User: The target is 2-phospho-L-lactate guanylyltransferase from Nocardiaceae.

Target sequence: MLPESPVMTAPSWMAIVPIRRLSEAKSRLAVPNREGYAIAFLKDVLEVLMSSNEIRSVVVTTPDLAVQRHAFGCAVVLEPGTGIDSAIECARNWGRDVGHHGHVLAVLPDLPALQVSELDRMLQEARKHDRSFHPDSQGDGTTCVTARRAIDLRTKFGPGSANRHRNSSITELGGFGRGLSCDVDTIEDLCKAASLGVGHHTMSLLSGVHGFDPASPR

Starting minibinder: RRLRKPPFNPDDQVVVPSFPSPSGGRNPQVAVVVDPATDEITLYGSDDVDSASLELLEEDDDGERRYRVRARFAEDGSEVETEVLIDPRWRR

Modelled complex:
């Protein structure tokens, strides 16, 4: 009997997306309607996560009741608003309480250029490691953290977080595409993301901006 | 009923409220689950919750509802409450 090709496994990842109060979001993004952009980025990321062949479920964790309207198709964990790492812990703990002990991803909501192919390739590599992280485009921040087992998920997001993650038993990932590293905080970031190609929700807002040209960022 | 329900149906609307923590840091786990086909709401609670309830506070013109969620601890009968939003038009 000849060996058979392995059967592809069912999706196994739970994705956790932390988002702060909309009134506090994107304070360095100098555009009208900053909350609209925060919502658009979130929706674009959620659509990528929900279209992934690797992800079984998506959990949004937030202190802000208003976020619930924008997270259809996801579980929403309402958390006390005591910091991004605490919010992720709340969602991880809820997932474990309802039976998710396996693969878990914590990913930022401000990646409007994220592509499902980049995400899926990253997750295929990440499942080989107990814990991993992906740096941002500047190399000093973090856009996502993974753990093979939910109990092992620990995050230290924020400025300088790439080094905090490097200094533990955690694998640094890279090389899957620029959408995974391009978080948007400033107009310059938004222009870079637009030139890479953004999701429908973000593109809809950009199309309404008079004079905007993603090929000629200013 | 206070059964755990894992894993949830991906089409369900699931909201996990955050209650104000009592002294000692306990936070009961309650999931508010809405069947999008029937609009039926089911509450599931962790083992330390002996009951939970919903009270409709407000429904807007678009059908979005705001509920008060209450949970009672099994150990001492103390209660906590918070609010959640539910949009019954998920299936549309």
């Amino acid at each position: 009997m000849l060996p058979e090709s392995p059967v592809m496994t069912a999706p196994s990842w739970m994705a956790i997306v932390p988002i702060r109060r909309l009134s506090e979001a994107k304070s360095r993004l100098a555009v009208p309607n900053r909350e609209g952009y925060a919502i658009a980025f979130l929706k674009d990321v959620l659509e990528v996560l929900m279209s992934s062949n690797e992800i079984r479920s998506v959990v949004v964790t937030t202190p802000d009741l208003a976020v619930q309207r924008h997270a259809f198709g996801c579980a929403v964990v309402l958390e006390p608003g005591t910091g991004i790492d605490s919010a992720i812990e709340c969602a991880r703990n809820w997932g474990r309480d309802v039976g998710h002990h396996g693969h878990v991803l914590a990913v930022l909501p401000d990646l409007p250029a994220l592509q499902v192919s980049e995400l899926d390739r990253m997750l295929q590599e990440a499942r080989k490691h107990d814990r991993s992280f992906h740096p941002d485009s500047q190399g000093d921040g973090t856009t996502c953290v993974t753990a093979r087992r939910a109990i092992d998920l620990r995050t230290k997001f924020g400025p300088g977080s790439a080094n905090r993650h490097r200094n533990s038993s955690i694998t640094e990932l890279g090389g899957f595409g620029r959408g995974l590293s391009c978080d948007v905080d400033t107009i310059e970031d938004l222009c870079k993301a637009a030139s890479l190609g953004v999701g429908h929700h973000t593109m809809s807002l950009l199309s309404g901006v008079h004079g905007f040209d993603p090929a000629s960022p200013r | 009923r206070r059964l755990r329900k894992p894993p949830f149906n991906p089409d369900d609307q699931v909201v996990v409220p955050s209650f104000p923590s009592p002294s000692g840091g306990r936070n009961p786990q309650v999931a508010v689950v809405v069947d999008p086909a029937t609009d039926e709401i089911t509450l599931y609670g962790s083992d330390d919750v002996d009951s939970a309830s919903l009270e409709l506070l407000e429904e807007d013109d678009d059908g979005e509802r705001r509920y008060r969620v209450r949970a009672r601890f099994a150990e001492d009968g103390s209660e906590v409450e918070t609010e959640v939003l539910i949009d019954p038009r998920w299936r549309r």

All structures and effects here are computational predictions, not experimental measurements.

In the first trial, does Pro10Ala/Val15Glu make the binder bind better?

Reply: No, it is predicted to bind worse, so the starting design remains the current lead. The binder's loop residue Pro10 only grazes target Gly73, while Val15, in strand 1, rests against target Gln68 and Leu78. The variant cannot be placed reliably on the target. A charge beside hydrophobic Leu78 is a plausible cause, but the two edits are not tested separately.

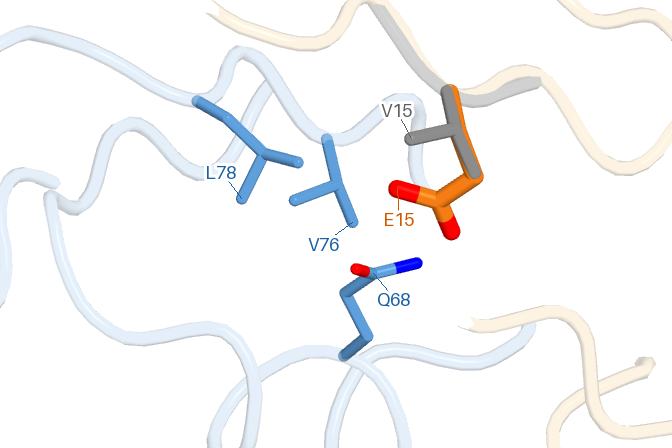
Val15Glu is overlaid on the earlier pose, with the old side chain gray, the new one orange, and target Gln68, Val76 and Leu78 blue. Only one of the repeated predictions is pictured each time, with dashes for its possible hydrogen bonds; the text goes by what most predictions agree on, which may be fewer bonds.

User: How does Val15Ile bind compared with the current lead?

Reply: It is predicted to bind about as well, and is not kept. Isoleucine meets target Gln68 and Leu78 just as valine does. Both are hydrophobic and beta-branched, which suits a strand, and the extra carbon appears to add little.

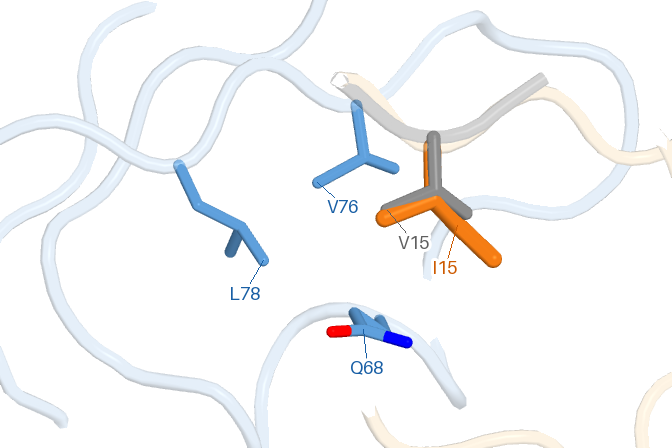
Val15Ile is shown with target Gln68, Val76 and Leu78.

User: Should Val16Trp be considered a gain-of-binding edit?

Reply: No, it loses predicted binding and is dropped. Binder Val16 forms backbone hydrogen bonds with target Val76 and Leu78, pairing strand with strand, while its side chain nestles against target Val77 and Trp94. Tryptophan yields no dependable pose, perhaps because its bulk prevents the strands from closing together.

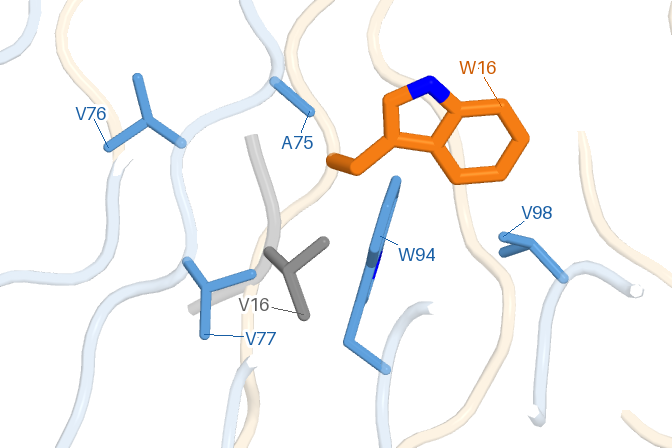
Val16Trp is shown with target Val76, Val77 and Trp94.

User: Which word fits binding with Phe8Tyr, stronger or weaker?

Reply: Stronger, by prediction, and this becomes the current lead. Either ring in this binder loop lies against target Trp94. Tyrosine preserves the aromatic contact and adds a hydroxyl, but no new hydrogen bond appears, so the contacts leave the gain unexplained.

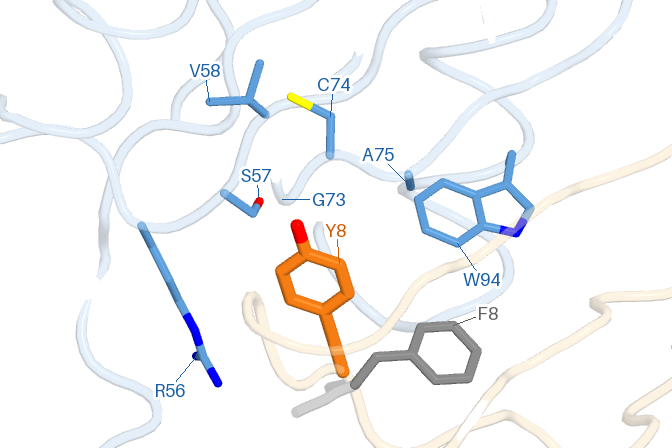
Phe8Tyr is shown with target Ser57, Ala75 and Trp94.

User: True or false: Asp50Ala changes binding very little.

Reply: True in the predictions, so the current lead stays. This position in binder strand 4 has no consistent target contact with either side chain, which probably explains why removing the charge hardly matters.

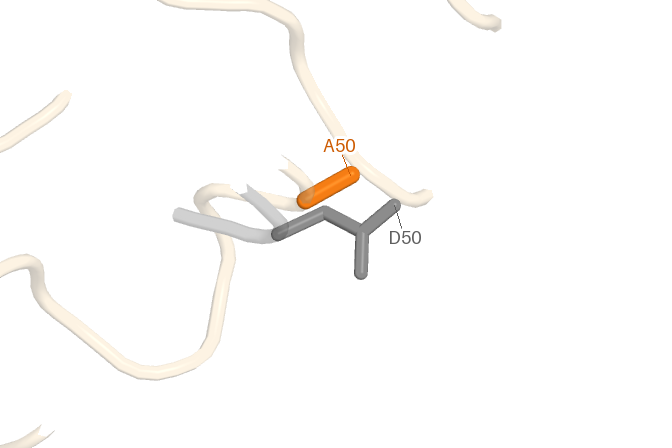
Asp50Ala is shown with no target residue near enough to draw.

User: Does Pro17Val improve binding?

Reply: Yes, predicted binding rises greatly, and the edit joins Tyr8 in the current lead. Both residues, in binder strand 1, merely brush target Leu78. The new contacts arise elsewhere: binder Ser18, Pro20 and Arg26 now meet target Cys90, Pro80 and Asn93, respectively. Proline restricts the backbone and lacks an amide hydrogen, whereas valine favors strands, so the edit may let this stretch settle better against the target.

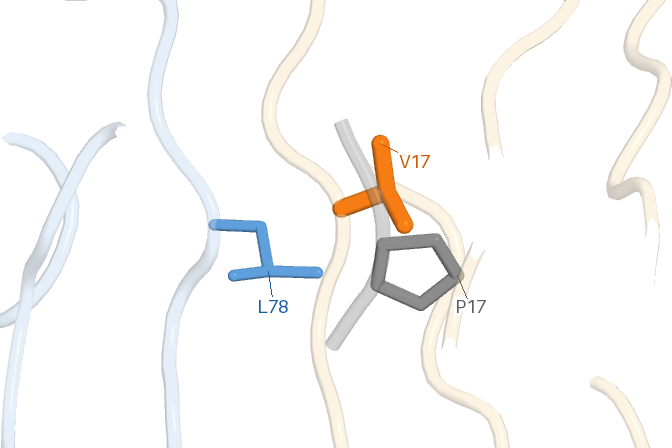
Pro17Val is shown with target Leu78.

User: Describe how Arg4Tyr binds relative to the current lead.

Reply: Modelled binding is about the same, and Arg4 stays. The arginine in this binder loop has no lasting contact, whereas tyrosine reaches target Trp94, Asp97 and Val98. A ring seems suited to that partly hydrophobic helix face, yet the added contact brings no clear benefit.

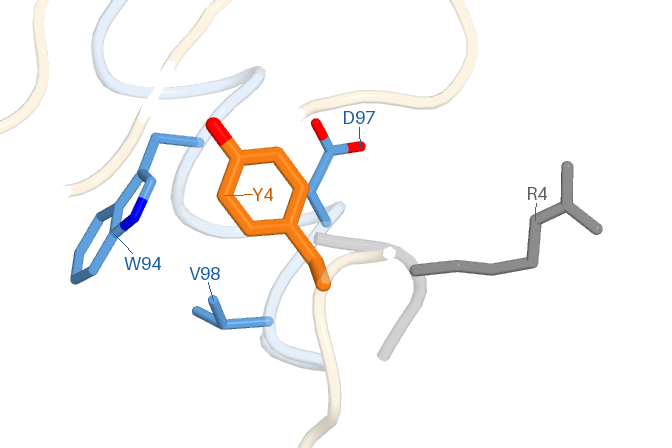
Arg4Tyr is shown with target Trp94, Asp97 and Val98.

User: Does Val84Trp count as a gain-of-binding edit?

Reply: No, it brings a large predicted loss and is discarded. Val84, in binder strand 6, sits against target Leu78, but tryptophan only skims target Leu65 and Gln68. Binder Val15 also loses Leu78, and binder Leu85 and Trp90 lose target Arg69. That arginine gains a salt bridge with binder Asp87 but has the like charge of binder Arg89 nearby. The large ring probably disrupts a closely fitted patch.

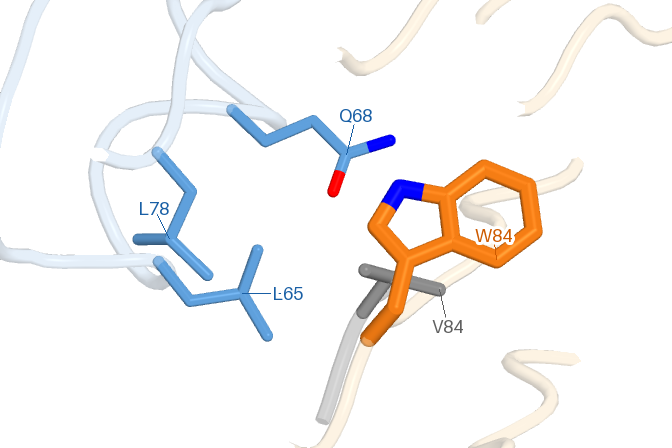
Val84Trp is shown with target Leu65, Gln68 and Leu78.

User: Is binding stronger or weaker with Ser18Leu?

Reply: Neither; it is computed to be about equal, so Ser18 stays. Leucine keeps this strand 1 position's backbone hydrogen bond to target Leu78 and its contact with Cys90, but gives up Glu79. Binder Tyr8 gains target Ser57 and Ala75, and binder Gln29 hydrogen-bonds to target Asp97, while binder Val14 and Pro20 lose packing. These shifts may cancel out.

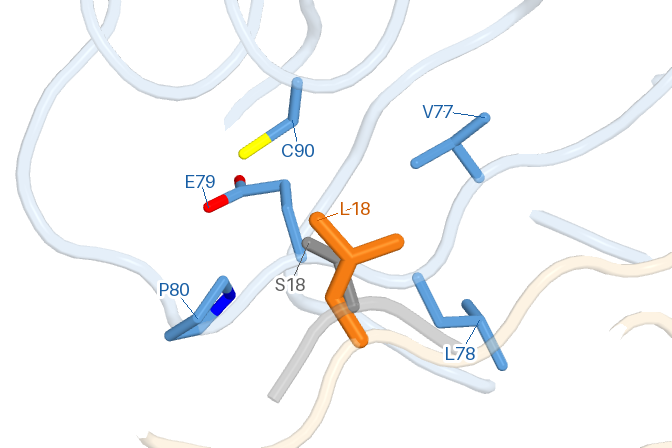
Ser18Leu is shown with target Leu78, Glu79 and Cys90.

User: True or false: Val84Gln makes little difference to binding.

Reply: False; predicted binding deteriorates, and the current lead stands. Valine's packing against target Leu78 gives way to glancing contact with Leu65 and Leu78. Binder Val15 again loses Leu78, and binder Leu85 loses target Arg69. A longer, polar side chain seems a poor substitute in this hydrophobic spot.

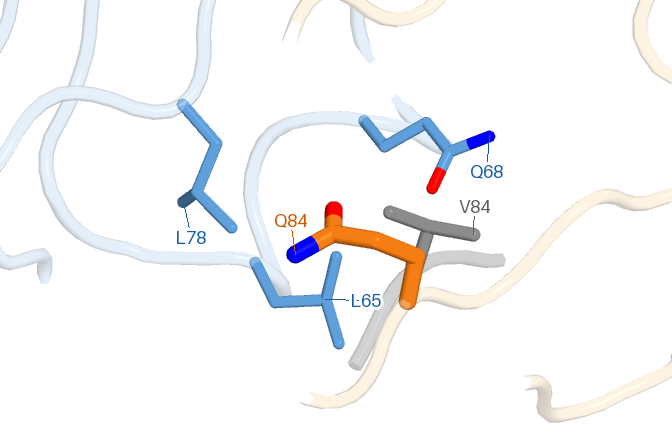
Val84Gln is shown with target Leu65, Gln68 and Leu78.

User: Does the binder bind better with Pro6Asp?

Reply: No, expected binding stays about the same, and the edit is left out. Proline in this binder loop lightly touches target Asp97 and Val98, and aspartate makes no persistent contact. There is apparently little to lose here.

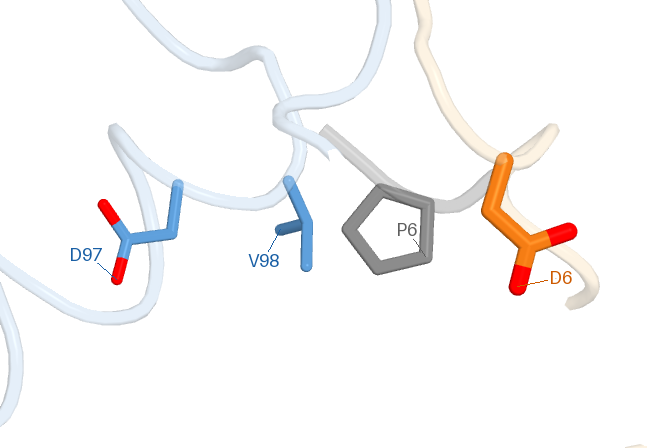
Pro6Asp is shown with target Asp97 and Val98.

User: How does Val16Thr compare with the current lead?

Reply: It is predicted to bind much as the current lead does, so Val16 stays. Threonine retains the backbone hydrogen bonds to target Val76 and Leu78 and the contact with Trp94, though not Val77. Binder Pro6 and Tyr8 pick up target Asp97 and Ser57, respectively, while binder Val14 loses target Ala75. Since threonine is shaped like valine and tryptophan fares worse, size seems to matter more here than strict hydrophobicity.

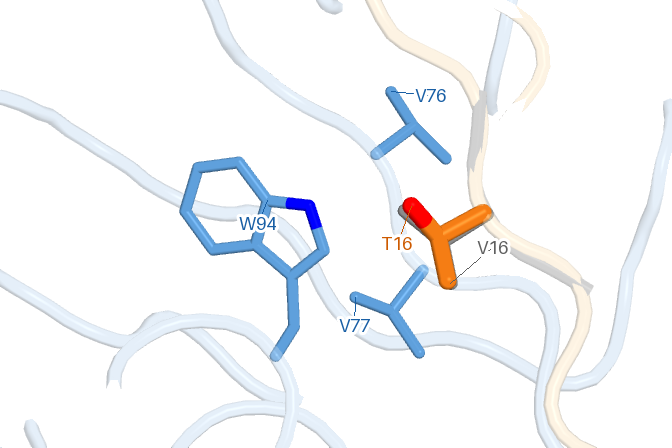
Val16Thr is shown with target Val76, Val77 and Trp94.

User: Is Ala31Leu a gain-of-binding edit?

Reply: No, it is predicted to be neutral and is not adopted. Both side chains, in binder strand 2, lean on target Trp94. Binder Gln29 gains a hydrogen bond to the backbone of target Cys90, and binder Leu85 and Asp87 gain packing against target Gln68 and Phe72, respectively. Binder Val14 and Trp90 lose contacts, however, so the interface seems to rearrange without improving.

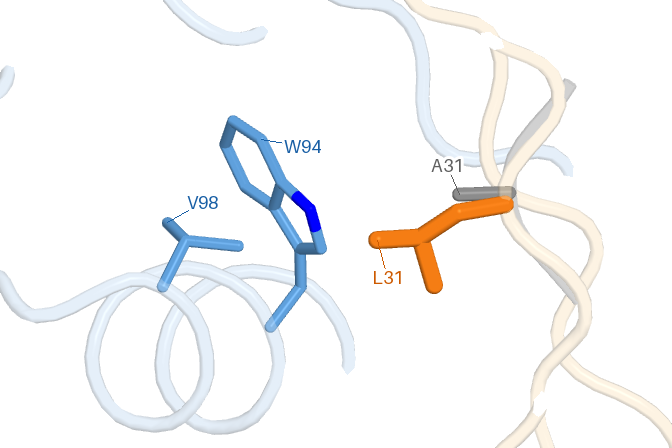
Ala31Leu is shown with target Trp94 and Val98.

User: Pick the word for binding with Lys5Tyr/Arg92Glu: stronger or weaker?

Reply: Stronger, as modelled, and both loop edits enter the current lead. Binder Lys5 only grazes target Asp97, whereas Tyr5 lies across Trp94, Asp97 and Val98. Binder Arg92 brushes target Gly73, and Glu92 has no regular partner. Binder Tyr8 gains target Ser57 and Ala75, plus a backbone hydrogen bond with Val98, while binder Val14, Ala31 and Trp90 shed some packing.

Covering the target helix may help, but neither edit is isolated, and tyrosine at binder position 4 reaches the same residues without benefit.

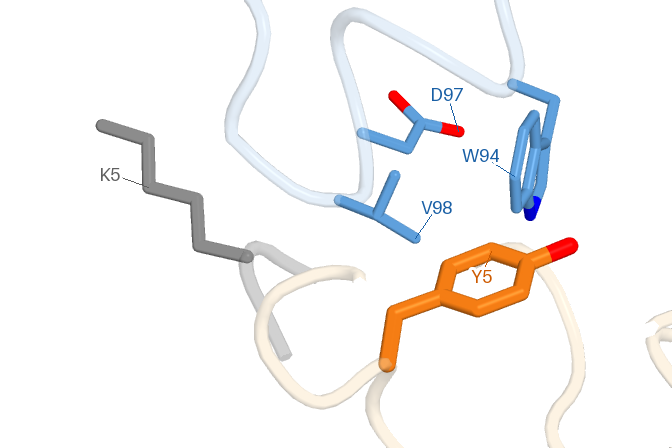
Lys5Tyr is shown with target Trp94, Asp97 and Val98, with the old binder overlaid on the new pose.

User: True or false: Val84His leaves binding nearly unchanged.

Reply: False; computed binding declines, and Val84 stays. Histidine loses target Leu78 and finds no stable replacement. Binder Val15 loses target Gln68 and Leu78, and binder Glu64 loses its salt bridge to target Arg69. New contacts from binder Val14 to target Ala75 and binder Asp87 to target Gln68 apparently do not compensate. Every replacement tried at 84 is larger than valine and parts Val15 from Leu78, suggesting that a compact residue supports the surrounding fit.

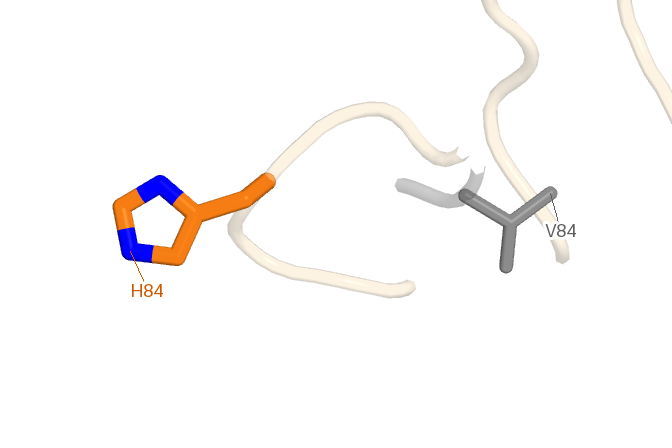
Val84His is shown with the old binder overlaid on the new pose and no target residue near enough to draw.

User: Which design is best overall?

Reply: The one carrying Lys5Tyr/Phe8Tyr/Pro17Val/Arg92Glu. It is predicted to bind far better than the start, with a confidently modelled interface.

Final sequence: RRLRYPPYNPDDQVVVVSFPSPSGGRNPQVAVVVDPATDEITLYGSDDVDSASLELLEEDDDGERRYRVRARFAEDGSEVETEVLIDPRWRE

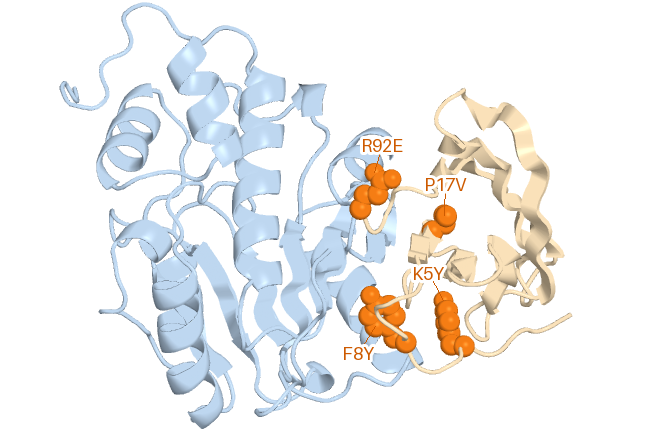
The final complex shows the target in pale blue and the binder in pale orange, with side chains that differ from the start as orange spheres.

User: What does this target want from a binder?

Reply: The predictions favor a strand whose backbone, at binder positions 14, 16 and 18, pairs with target Val76 and Leu78. Along it, they favor valine or isoleucine at 15, a small branched residue at 16, and valine over proline at 17, while 18 accepts serine or leucine.

On one flank, they favor aromatic loop residues against target Trp94: tyrosine at 8, and possibly at 5, which is tested only alongside Glu92. On the other, they favor compact, hydrophobic binder Val84 against target Leu78. Binder Leu85 against target Leu65, Gln68 and Arg69, binder Glu64 paired with Arg69, and binder Trp90 on the target's Phe72 to Cys74 loop extend the interface, though no edit tests them.

The predictions argue against great bulk at 16, larger or polar replacements at 84 and, less certainly, a negative charge at 15.